# Tuning a minibinder against superoxide reductase

The target is superoxide reductase from Halanaerobiales.

Target sequence: MGYYDLKKLENTGEDKTALEKKHVPYIQCPDEVKKGEYFEVKVTFGKEITHPMGKDHYIQYFDLYANYASLARVEFTPDMKAEATLNVKLEESCDLNVYAFCNLHGHWEGRKEIKVVE

Starting minibinder: GEEERAIEAARALLERARRNRVSAEFVFESLEEVEDEGDEYYRVRFRAEPNPDATPAEAERVRAIADKVLVFIRRN

Predicted structure:
């Protein structure tokens, strides 16, 4: 089953409204990586404005996927900044998908295409 | 219509986000129009229900998120 047959185009890291600016995960990593070599993926909430973090209002967690395969899960506490940097490796080209949950504003997603070369 | 598309978009996001966390169905509860700093959204709320064949442990995990299932969809 081909990856492209399941893909839907979504907002990928673009922050447009006040809520989107603070909640859409901004994914920073190289556009192209070598198969099997570790690289950094930095996820921030969001690109230009950092989401507040406090007991009553914070990003509680995010999951990072390569397409539909889990790479990592980050659980936040209110004492953390709304960001994380992870080192991962990939076997083939995919979308990096981030799914996050804010306790007041619900679920948000971001996506970044990444090419894997030999 | 627009509201129906927003509900479907919100459900699709939840299904993508929950793929590997819990085995649940997301049942639509409500849709509200909300405004934040001049931008308009649908605030879509769902209830998470355990799948019919869920074990007690799986059902417990679903109930832990049952009241925190919401999505904001930007209006056009």
């Amino acid at each position: 089953m081909g990856y492209y047959d399941l893909k839907k185009l979504e907002n990928t890291g673009e922050d447009k409204t006040a809520l989107e600016k603070k909640h859409v995960p901004y994914i920073q990593c190289p556009d192209e990586v070598k198969k099997g070599e570790y690289f950094e993926v930095k996820v921030t909430f969001g690109k230009e404005i950092t989401h507040p973090m406090g007991k009553d209002h914070y990003i509680q967690y995010f999951d990072l996927y390569a397409n539909y395969a889990s790479l990592a899960r980050v659980e936040f506490t209110p004492d953390m900044k709304a960001e994380a940097t992870l080192n991962v490796k990939l076997e083939e080209s995919c979308d990096l998908n981030v799914y996050a949950f804010c306790n007041l504003h619900g679920h948000w997603e971001g996506r970044k295409e990444i090419k894997v070369v030999e | 219509g627009e509201e129906e598309r927003a509900i479907e978009a919100a459900r699709a996001l939840l299904e993508r986000a929950r793929r590997n966390r819990v085995s649940a169905e997301f049942v639509f509860e409500s849709l509200e129009e909300v405004e934040d700093e001049g931008d308009e959204y649908y605030r879509v709320r769902f209830r998470a229900e355990p799948n019919p064949d869920a074990t007690p442990a799986e059902a417990e995990r679903v109930r832990a998120i049952a009241d925190k299932v919401l999505v904001f969809i930007r209006r056009n």

The structures and effects described here come from a structural model, so they are plausible predictions that no measurement has verified.

## Trial 1. What does R19→Q do in the binder's first helix?

Result: Predicted affinity decreases. The binder's R19 lies against target Y68, and with glutamine in its place the model cannot settle on a bound arrangement. Arginine has a long chain and a flat, charged tip, both well suited to an aromatic ring. The shorter, neutral glutamine may be a poorer partner for the tyrosine. The starting design stays.

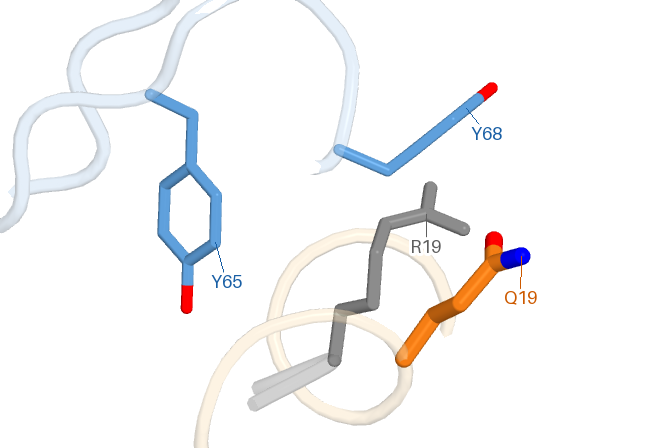
R19→Q near target Y65 and Y68, with the old side chain in gray, the new one in orange and target residues in blue. In every panel, a dashed line is a polar contact in that particular model; the description keeps to bonds found in a majority of the models.

## Trial 2. How does R19→K compare with arginine?

Result: This substitution is also predicted to be deleterious, and it is dropped. Lysine keeps the positive charge beside target Y68, yet the binder's placement again becomes uncertain. Charge alone is evidently not enough. Both glutamine and lysine lack arginine's broad guanidinium group, which may be what the ring favors.

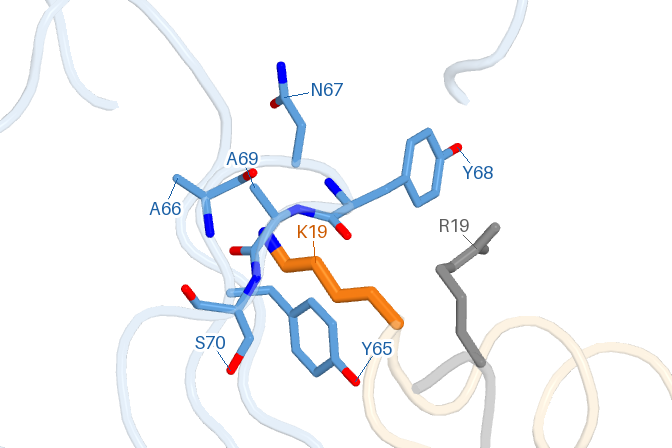
R19→K laid onto the earlier design's pose, with target Y65 through S70.

## Trial 3. What happens with N20→G in the loop after the helix?

Result: Predicted affinity falls, so asparagine stays. The binder's N20 rests against target Y65 and hydrogen bonds to it. Glycine has no side chain to offer and makes a loop more flexible. Either effect could explain why the model no longer finds a reliable way to dock the binder.

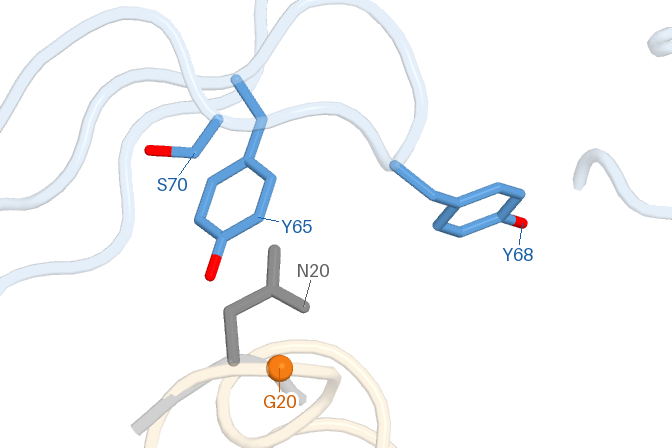
N20→G laid onto the earlier design's pose, with target Y65, Y68 and S70.

## Trial 4. What is the effect of the charge reversal E37→R?

Result: The change is predicted to be deleterious and is not kept. E37, in a loop following the binder's first strand, touches target A18, while the arginine variant has no well-defined binding position. A contact with alanine does little to explain this. Added length or the lost negative charge could be responsible, since target K22 is nearby.

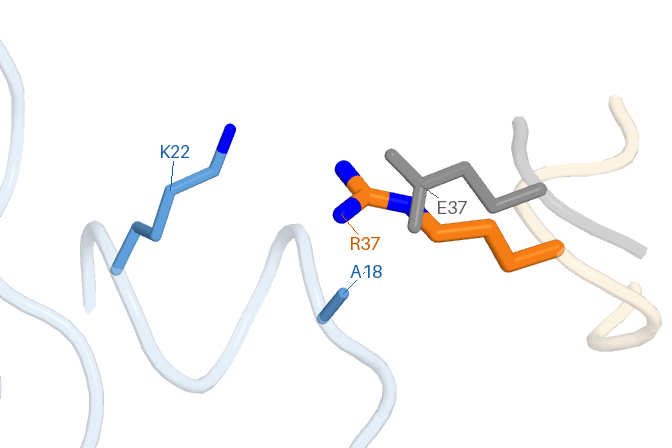
E37→R with target A18 and K22.

## Trial 5. What does L70→F do on the binder's third strand?

Result: Predicted affinity increases. The binder's L70 engages the target only through a hydrogen bond between its backbone and that of target H107. Phenylalanine preserves this bond and adds packing against target F101, L104, H105 and G106.

The broad ring appears to cover a surface that leucine leaves unused, and glycine's lack of a side chain may help it lie close. The gain comes even though binder R18 now sits near the similarly charged target R73. L70→F becomes part of the best design so far.

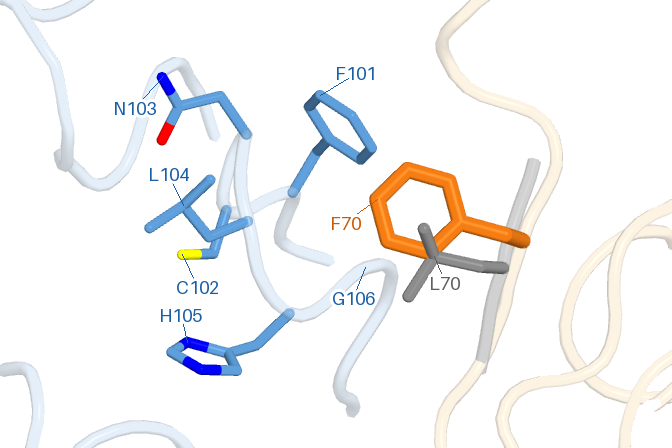
L70→F with target F101 through G106.

## Trial 6. Does the branching change L13→I matter?

Result: It is predicted to be neutral. L13, in the binder's first helix, sits against target H107 and E109. Isoleucine only grazes these residues and target N11. The looser fit has no clear cost, suggesting that the exact shape of this hydrophobic side chain is of minor importance. Leucine is retained.

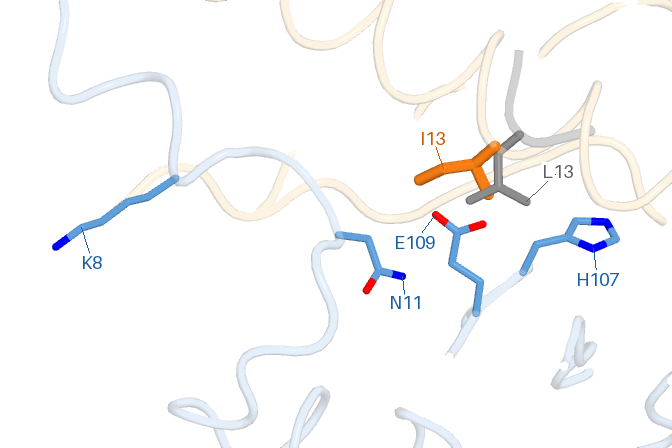
L13→I with target K8, N11, H107 and E109.

## Trial 7. How does the third strand respond to R74→E?

Result: Predicted affinity drops sharply, and the substitution is discarded. The binder's R74 lies along target T17 and forms a salt bridge with target E20. With glutamate, the model cannot place the binder with any certainty. The likely reason is that an attractive pair has become a repulsive one, with a negative side chain facing an acidic part of the target.

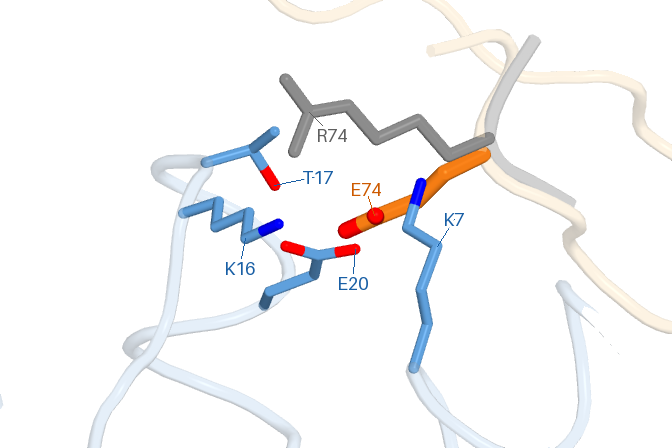
R74→E laid onto the earlier design's pose, with target K7, K16, T17 and E20.

## Trial 8. What does Y41→L do on the second strand?

Result: This is predicted to be strongly deleterious, so Y41 stays. The binder's tyrosine hydrogen bonds to target T17 and nestles against both T17 and L19. The leucine variant yields no dependable complex. Leucine is hydrophobic, but it has less reach and no hydroxyl. The site probably benefits from tyrosine's combination of ring and polar tip, although this trial cannot separate the two.

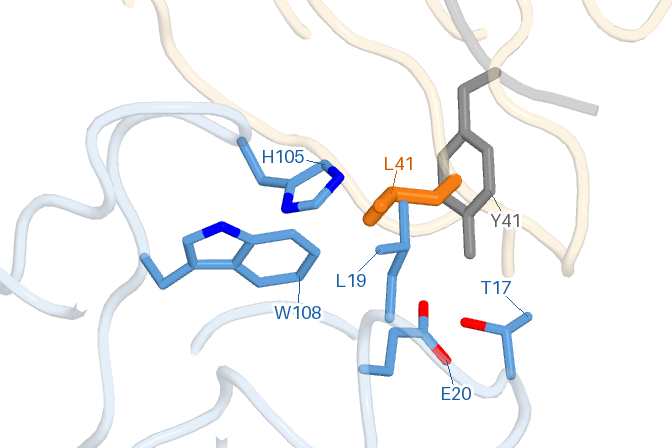
Y41→L laid onto the earlier design's pose, with target T17, L19, E20, H105 and W108.

## Trial 9. What happens with an aromatic substitution, E37→Y?

Result: There is a large decrease in predicted affinity, and glutamate remains. In the best design so far, binder E37 only brushes target A18, yet tyrosine leaves the binding mode unresolved. So faint a contact does not account for the loss. Arginine and tyrosine are both bulkier than glutamate and both remove its negative charge, so size and charge remain possible explanations.

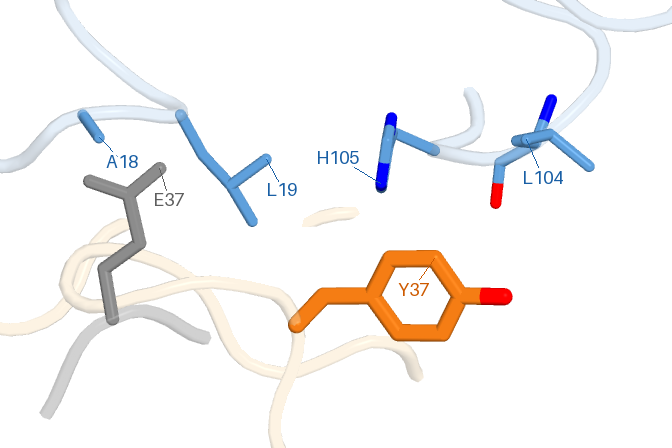
E37→Y laid onto the earlier design's pose, with target A18, L19, L104 and H105.

## Trial 10. What does K68→Q do in the loop before the third strand?

Result: The substitution is predicted to be beneficial. The binder's K68 leans on target F101 and makes a backbone hydrogen bond to target H107. Glutamine keeps both interactions and adds a hydrogen bond to target Y61.

A neutral amide can both donate and accept hydrogen bonds, and it may be easier than a charged amine to fit among aromatic rings. The binder also shifts on the target, however, so the gain cannot be assigned to the new bond alone. K68→Q is carried forward.

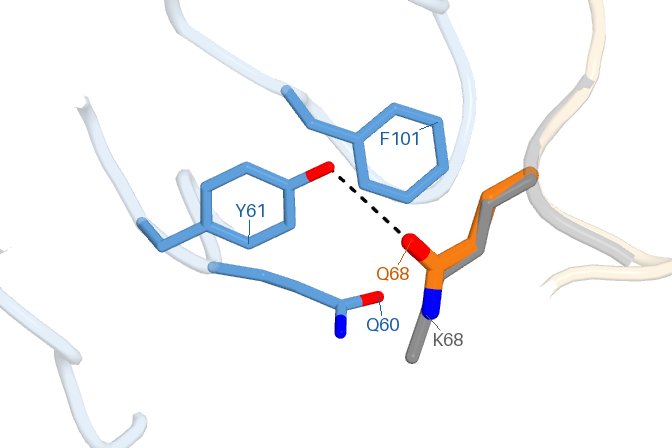
K68→Q with target Q60, Y61 and F101.

## Trial 11. What about the neighboring loop substitution, V69→N?

Result: Predicted affinity rises. Neither valine nor asparagine at binder position 69 makes a lasting contact with the target, and the differences appear elsewhere. Binder N20 gains a backbone hydrogen bond to target R73. Binder R21 settles against target Y61 and forms a salt bridge with target E75, while binder R18 is no longer close to the positive charge of R73.

The effect therefore seems indirect. Asparagine accommodates turn conformations that valine disfavors, which could adjust how the binder sits, but the contacts do not establish that mechanism. V69→N joins the best design so far.

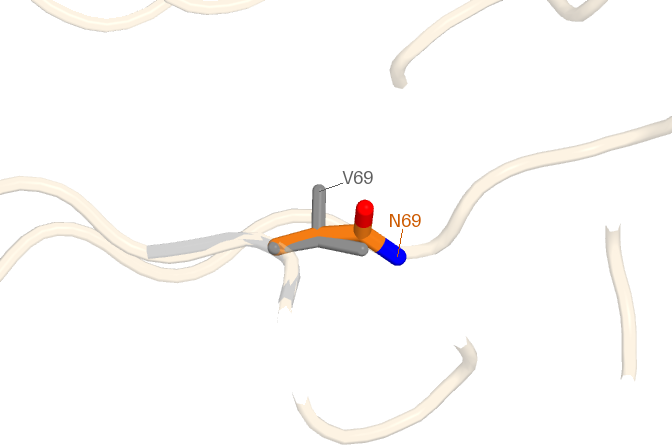
V69→N, with no target residue close enough to be drawn.

## Trial 12. Does D36→E make a difference on the first strand?

Result: Predicted affinity is essentially unchanged. Aspartate and glutamate at binder position 36 both rest against target L19. They carry the same charge, and the extra methylene adds no new partner, so this spot seems to tolerate either length. D36 stays.

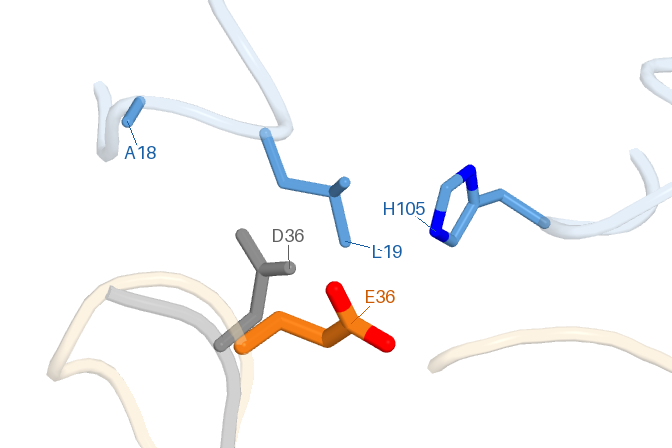
D36→E with target A18, L19 and H105.

## Trial 13. How does F72→L fare on the third strand?

Result: The model predicts a neutral effect. The binder's F72 fits against target L19 and H105. Leucine keeps the H105 contact and loses L19, while a backbone hydrogen bond to target K8 appears. These changes may offset each other, and an aromatic ring does not seem essential here. With no clear gain, F72 is retained.

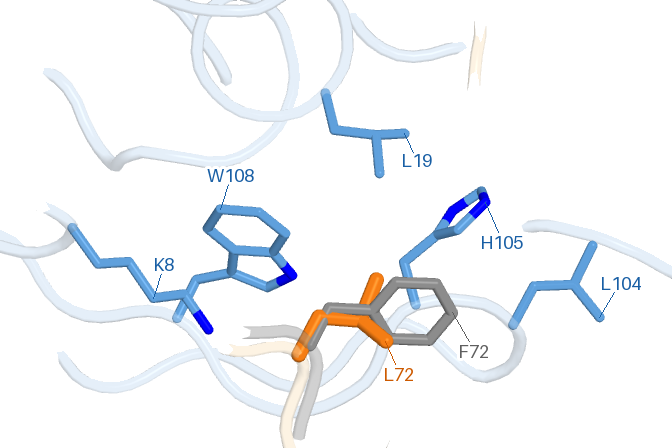
F72→L with target K8, L19, L104, H105 and W108.

## Trial 14. What does a hydrophobic substitution, N20→V, do?

Result: It is predicted to be deleterious and is set aside. Valine still touches target Y65, but binder position 20 loses its hydrogen bond to that tyrosine and its backbone hydrogen bond to target R73. Together with the glycine trial, this suggests that simply occupying the space is insufficient. Asparagine may contribute its polar amide, a suitable loop conformation, or both.

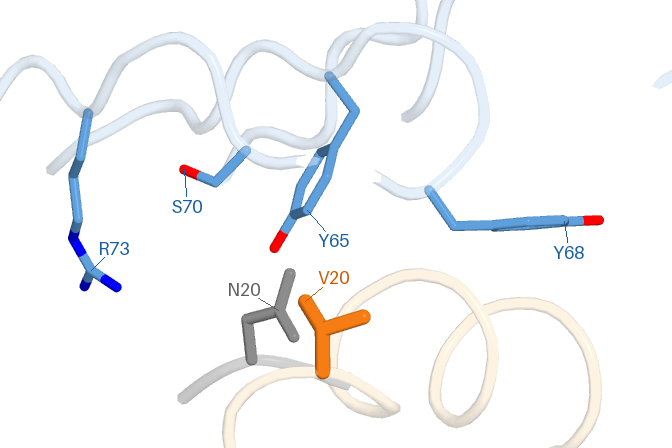
N20→V with target Y65, Y68, S70 and R73.

## Trial 15. How does Q68→Y affect the loop before the third strand?

Result: Predicted affinity decreases, so glutamine stays. Both side chains at binder position 68 lie against target F101, and both variants keep the backbone hydrogen bond to target H107. Glutamine's earlier bond to target Y61 is no longer a steady feature of the best design so far, so its loss cannot be blamed. The contacts leave this outcome unexplained, though a rigid ring may fit less comfortably than a flexible amide.

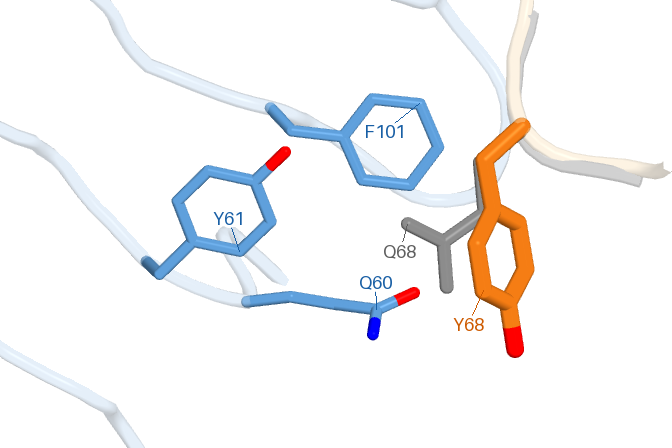
Q68→Y with target Q60, Y61 and F101.

## Trial 16. What follows from R21→K in the loop after the helix?

Result: The substitution is predicted to be neutral, and R21 is kept. The binder's arginine lies against target Y61 and forms salt bridges with target D63 and E75, but it is also near the positive target R73. Lysine keeps only the D63 bridge from that set, and instead touches target Y65 and hydrogen bonds to target S70.

Binder N20 loses its hydrogen bonds to Y65 and R73 as well, so those bonds are not indispensable in every setting. The new contacts and relief from charge repulsion may make up the difference.

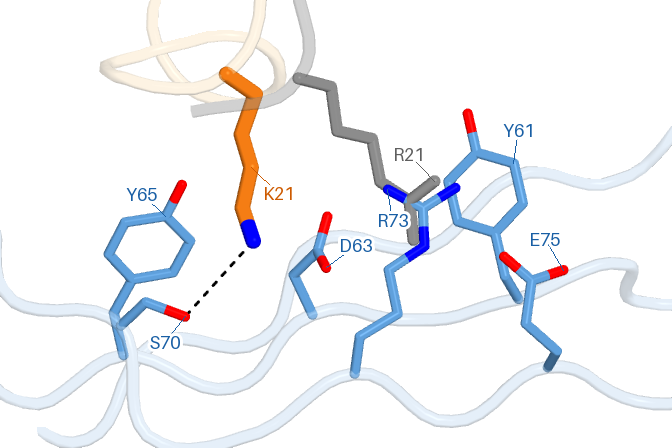
R21→K with target Y61, D63, Y65, S70, R73 and E75.

## Trial 17. What does R16→Y do in the first helix?

Result: Predicted affinity falls steeply, and the change is rejected. The binder's R16 runs along target Y3 and Y99 and forms a salt bridge with target E109. With tyrosine, no convincing bound arrangement emerges. Arginine seems well matched to this mixed site, offering a flexible chain to the rings and a charge to the glutamate. Tyrosine cannot form the salt bridge, and its ring may be hard to accommodate.

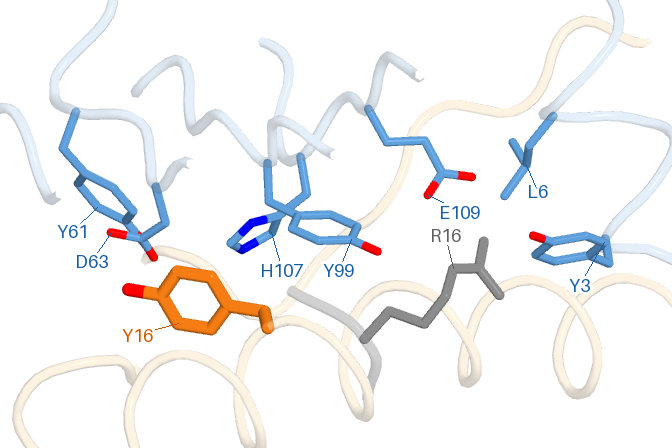
R16→Y laid onto the earlier design's pose, with target Y3, L6, Y61, D63, Y99, H107 and E109.

## Trial 18. And what does R16→P do at the same position?

Result: Proline is predicted to be deleterious, though less so than tyrosine. It keeps contact with target Y99 but loses target Y3 and the salt bridge to target E109. It can also strain a helix. Both replacements remove the positive charge, which supports a role for the salt bridge, while proline's compact size may explain its smaller penalty. Binder R16 stays.

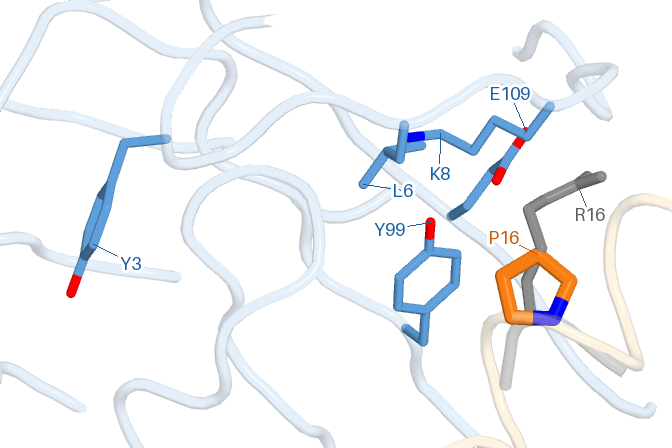
R16→P with target Y3, L6, K8, Y99 and E109.

## Trial 19. What is the effect of F70→S on the third strand?

Result: It is predicted to be strongly deleterious, so F70 remains. Serine preserves the backbone hydrogen bond to target H107 but gives up the packing against target F101, L104, H105 and G106. The binder shifts, and a new contact between its F72 and target W108 does not make up the loss. Leucine, phenylalanine and serine all make the backbone bond, so phenylalanine's advantage most likely comes from the surface its ring covers.

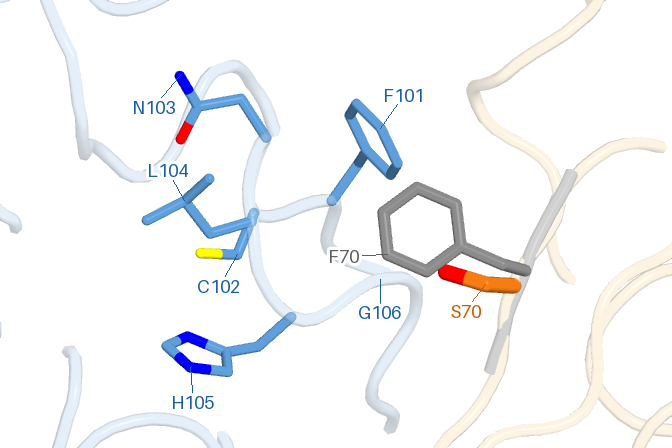
F70→S with target F101 through G106.

## The final design

The best design overall combines L70→F, K68→Q and V69→N. Its predicted affinity is much higher than that of the starting design, and the model is confident in its interface.

Final sequence: GEEERAIEAARALLERARRNRVSAEFVFESLEEVEDEGDEYYRVRFRAEPNPDATPAEAERVRAIADQNFVFIRRN

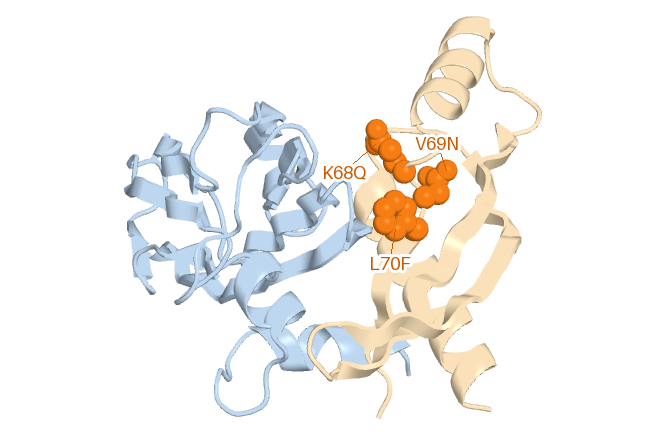
The final complex, with the target in pale blue, the binder in pale orange and the side chains that differ from the start as orange spheres.

## What this target wants from a binder

The predictions favor a strand that hydrogen bonds to the backbone of target H107, with phenylalanine at binder position 70 covering target F101 and L104 through G106. In the preceding loop, they favor glutamine at 68 over lysine or tyrosine, and asparagine at 69 over valine, even though 69 makes no steady contact.

Around this center, the model prefers arginine at binder positions 16 and 74, paired with target E109 and E20, and at 19, against target Y68. It also favors binder Y41 for packing and hydrogen bonding at target T17, and binder N20 beside target Y65. Binder position 21 accepts either arginine or lysine facing target D63. Conservative substitutions at 13, 36 and 72 make little predicted difference.

The changes to avoid, according to these predictions, are shrinking binder F70 or Y41, removing the positive charge at 16 or reversing it at 74, and replacing R19 with glutamine or lysine or N20 with glycine or valine. Arginine and tyrosine at binder position 37 are also disfavored, despite how lightly the original glutamate touches the target.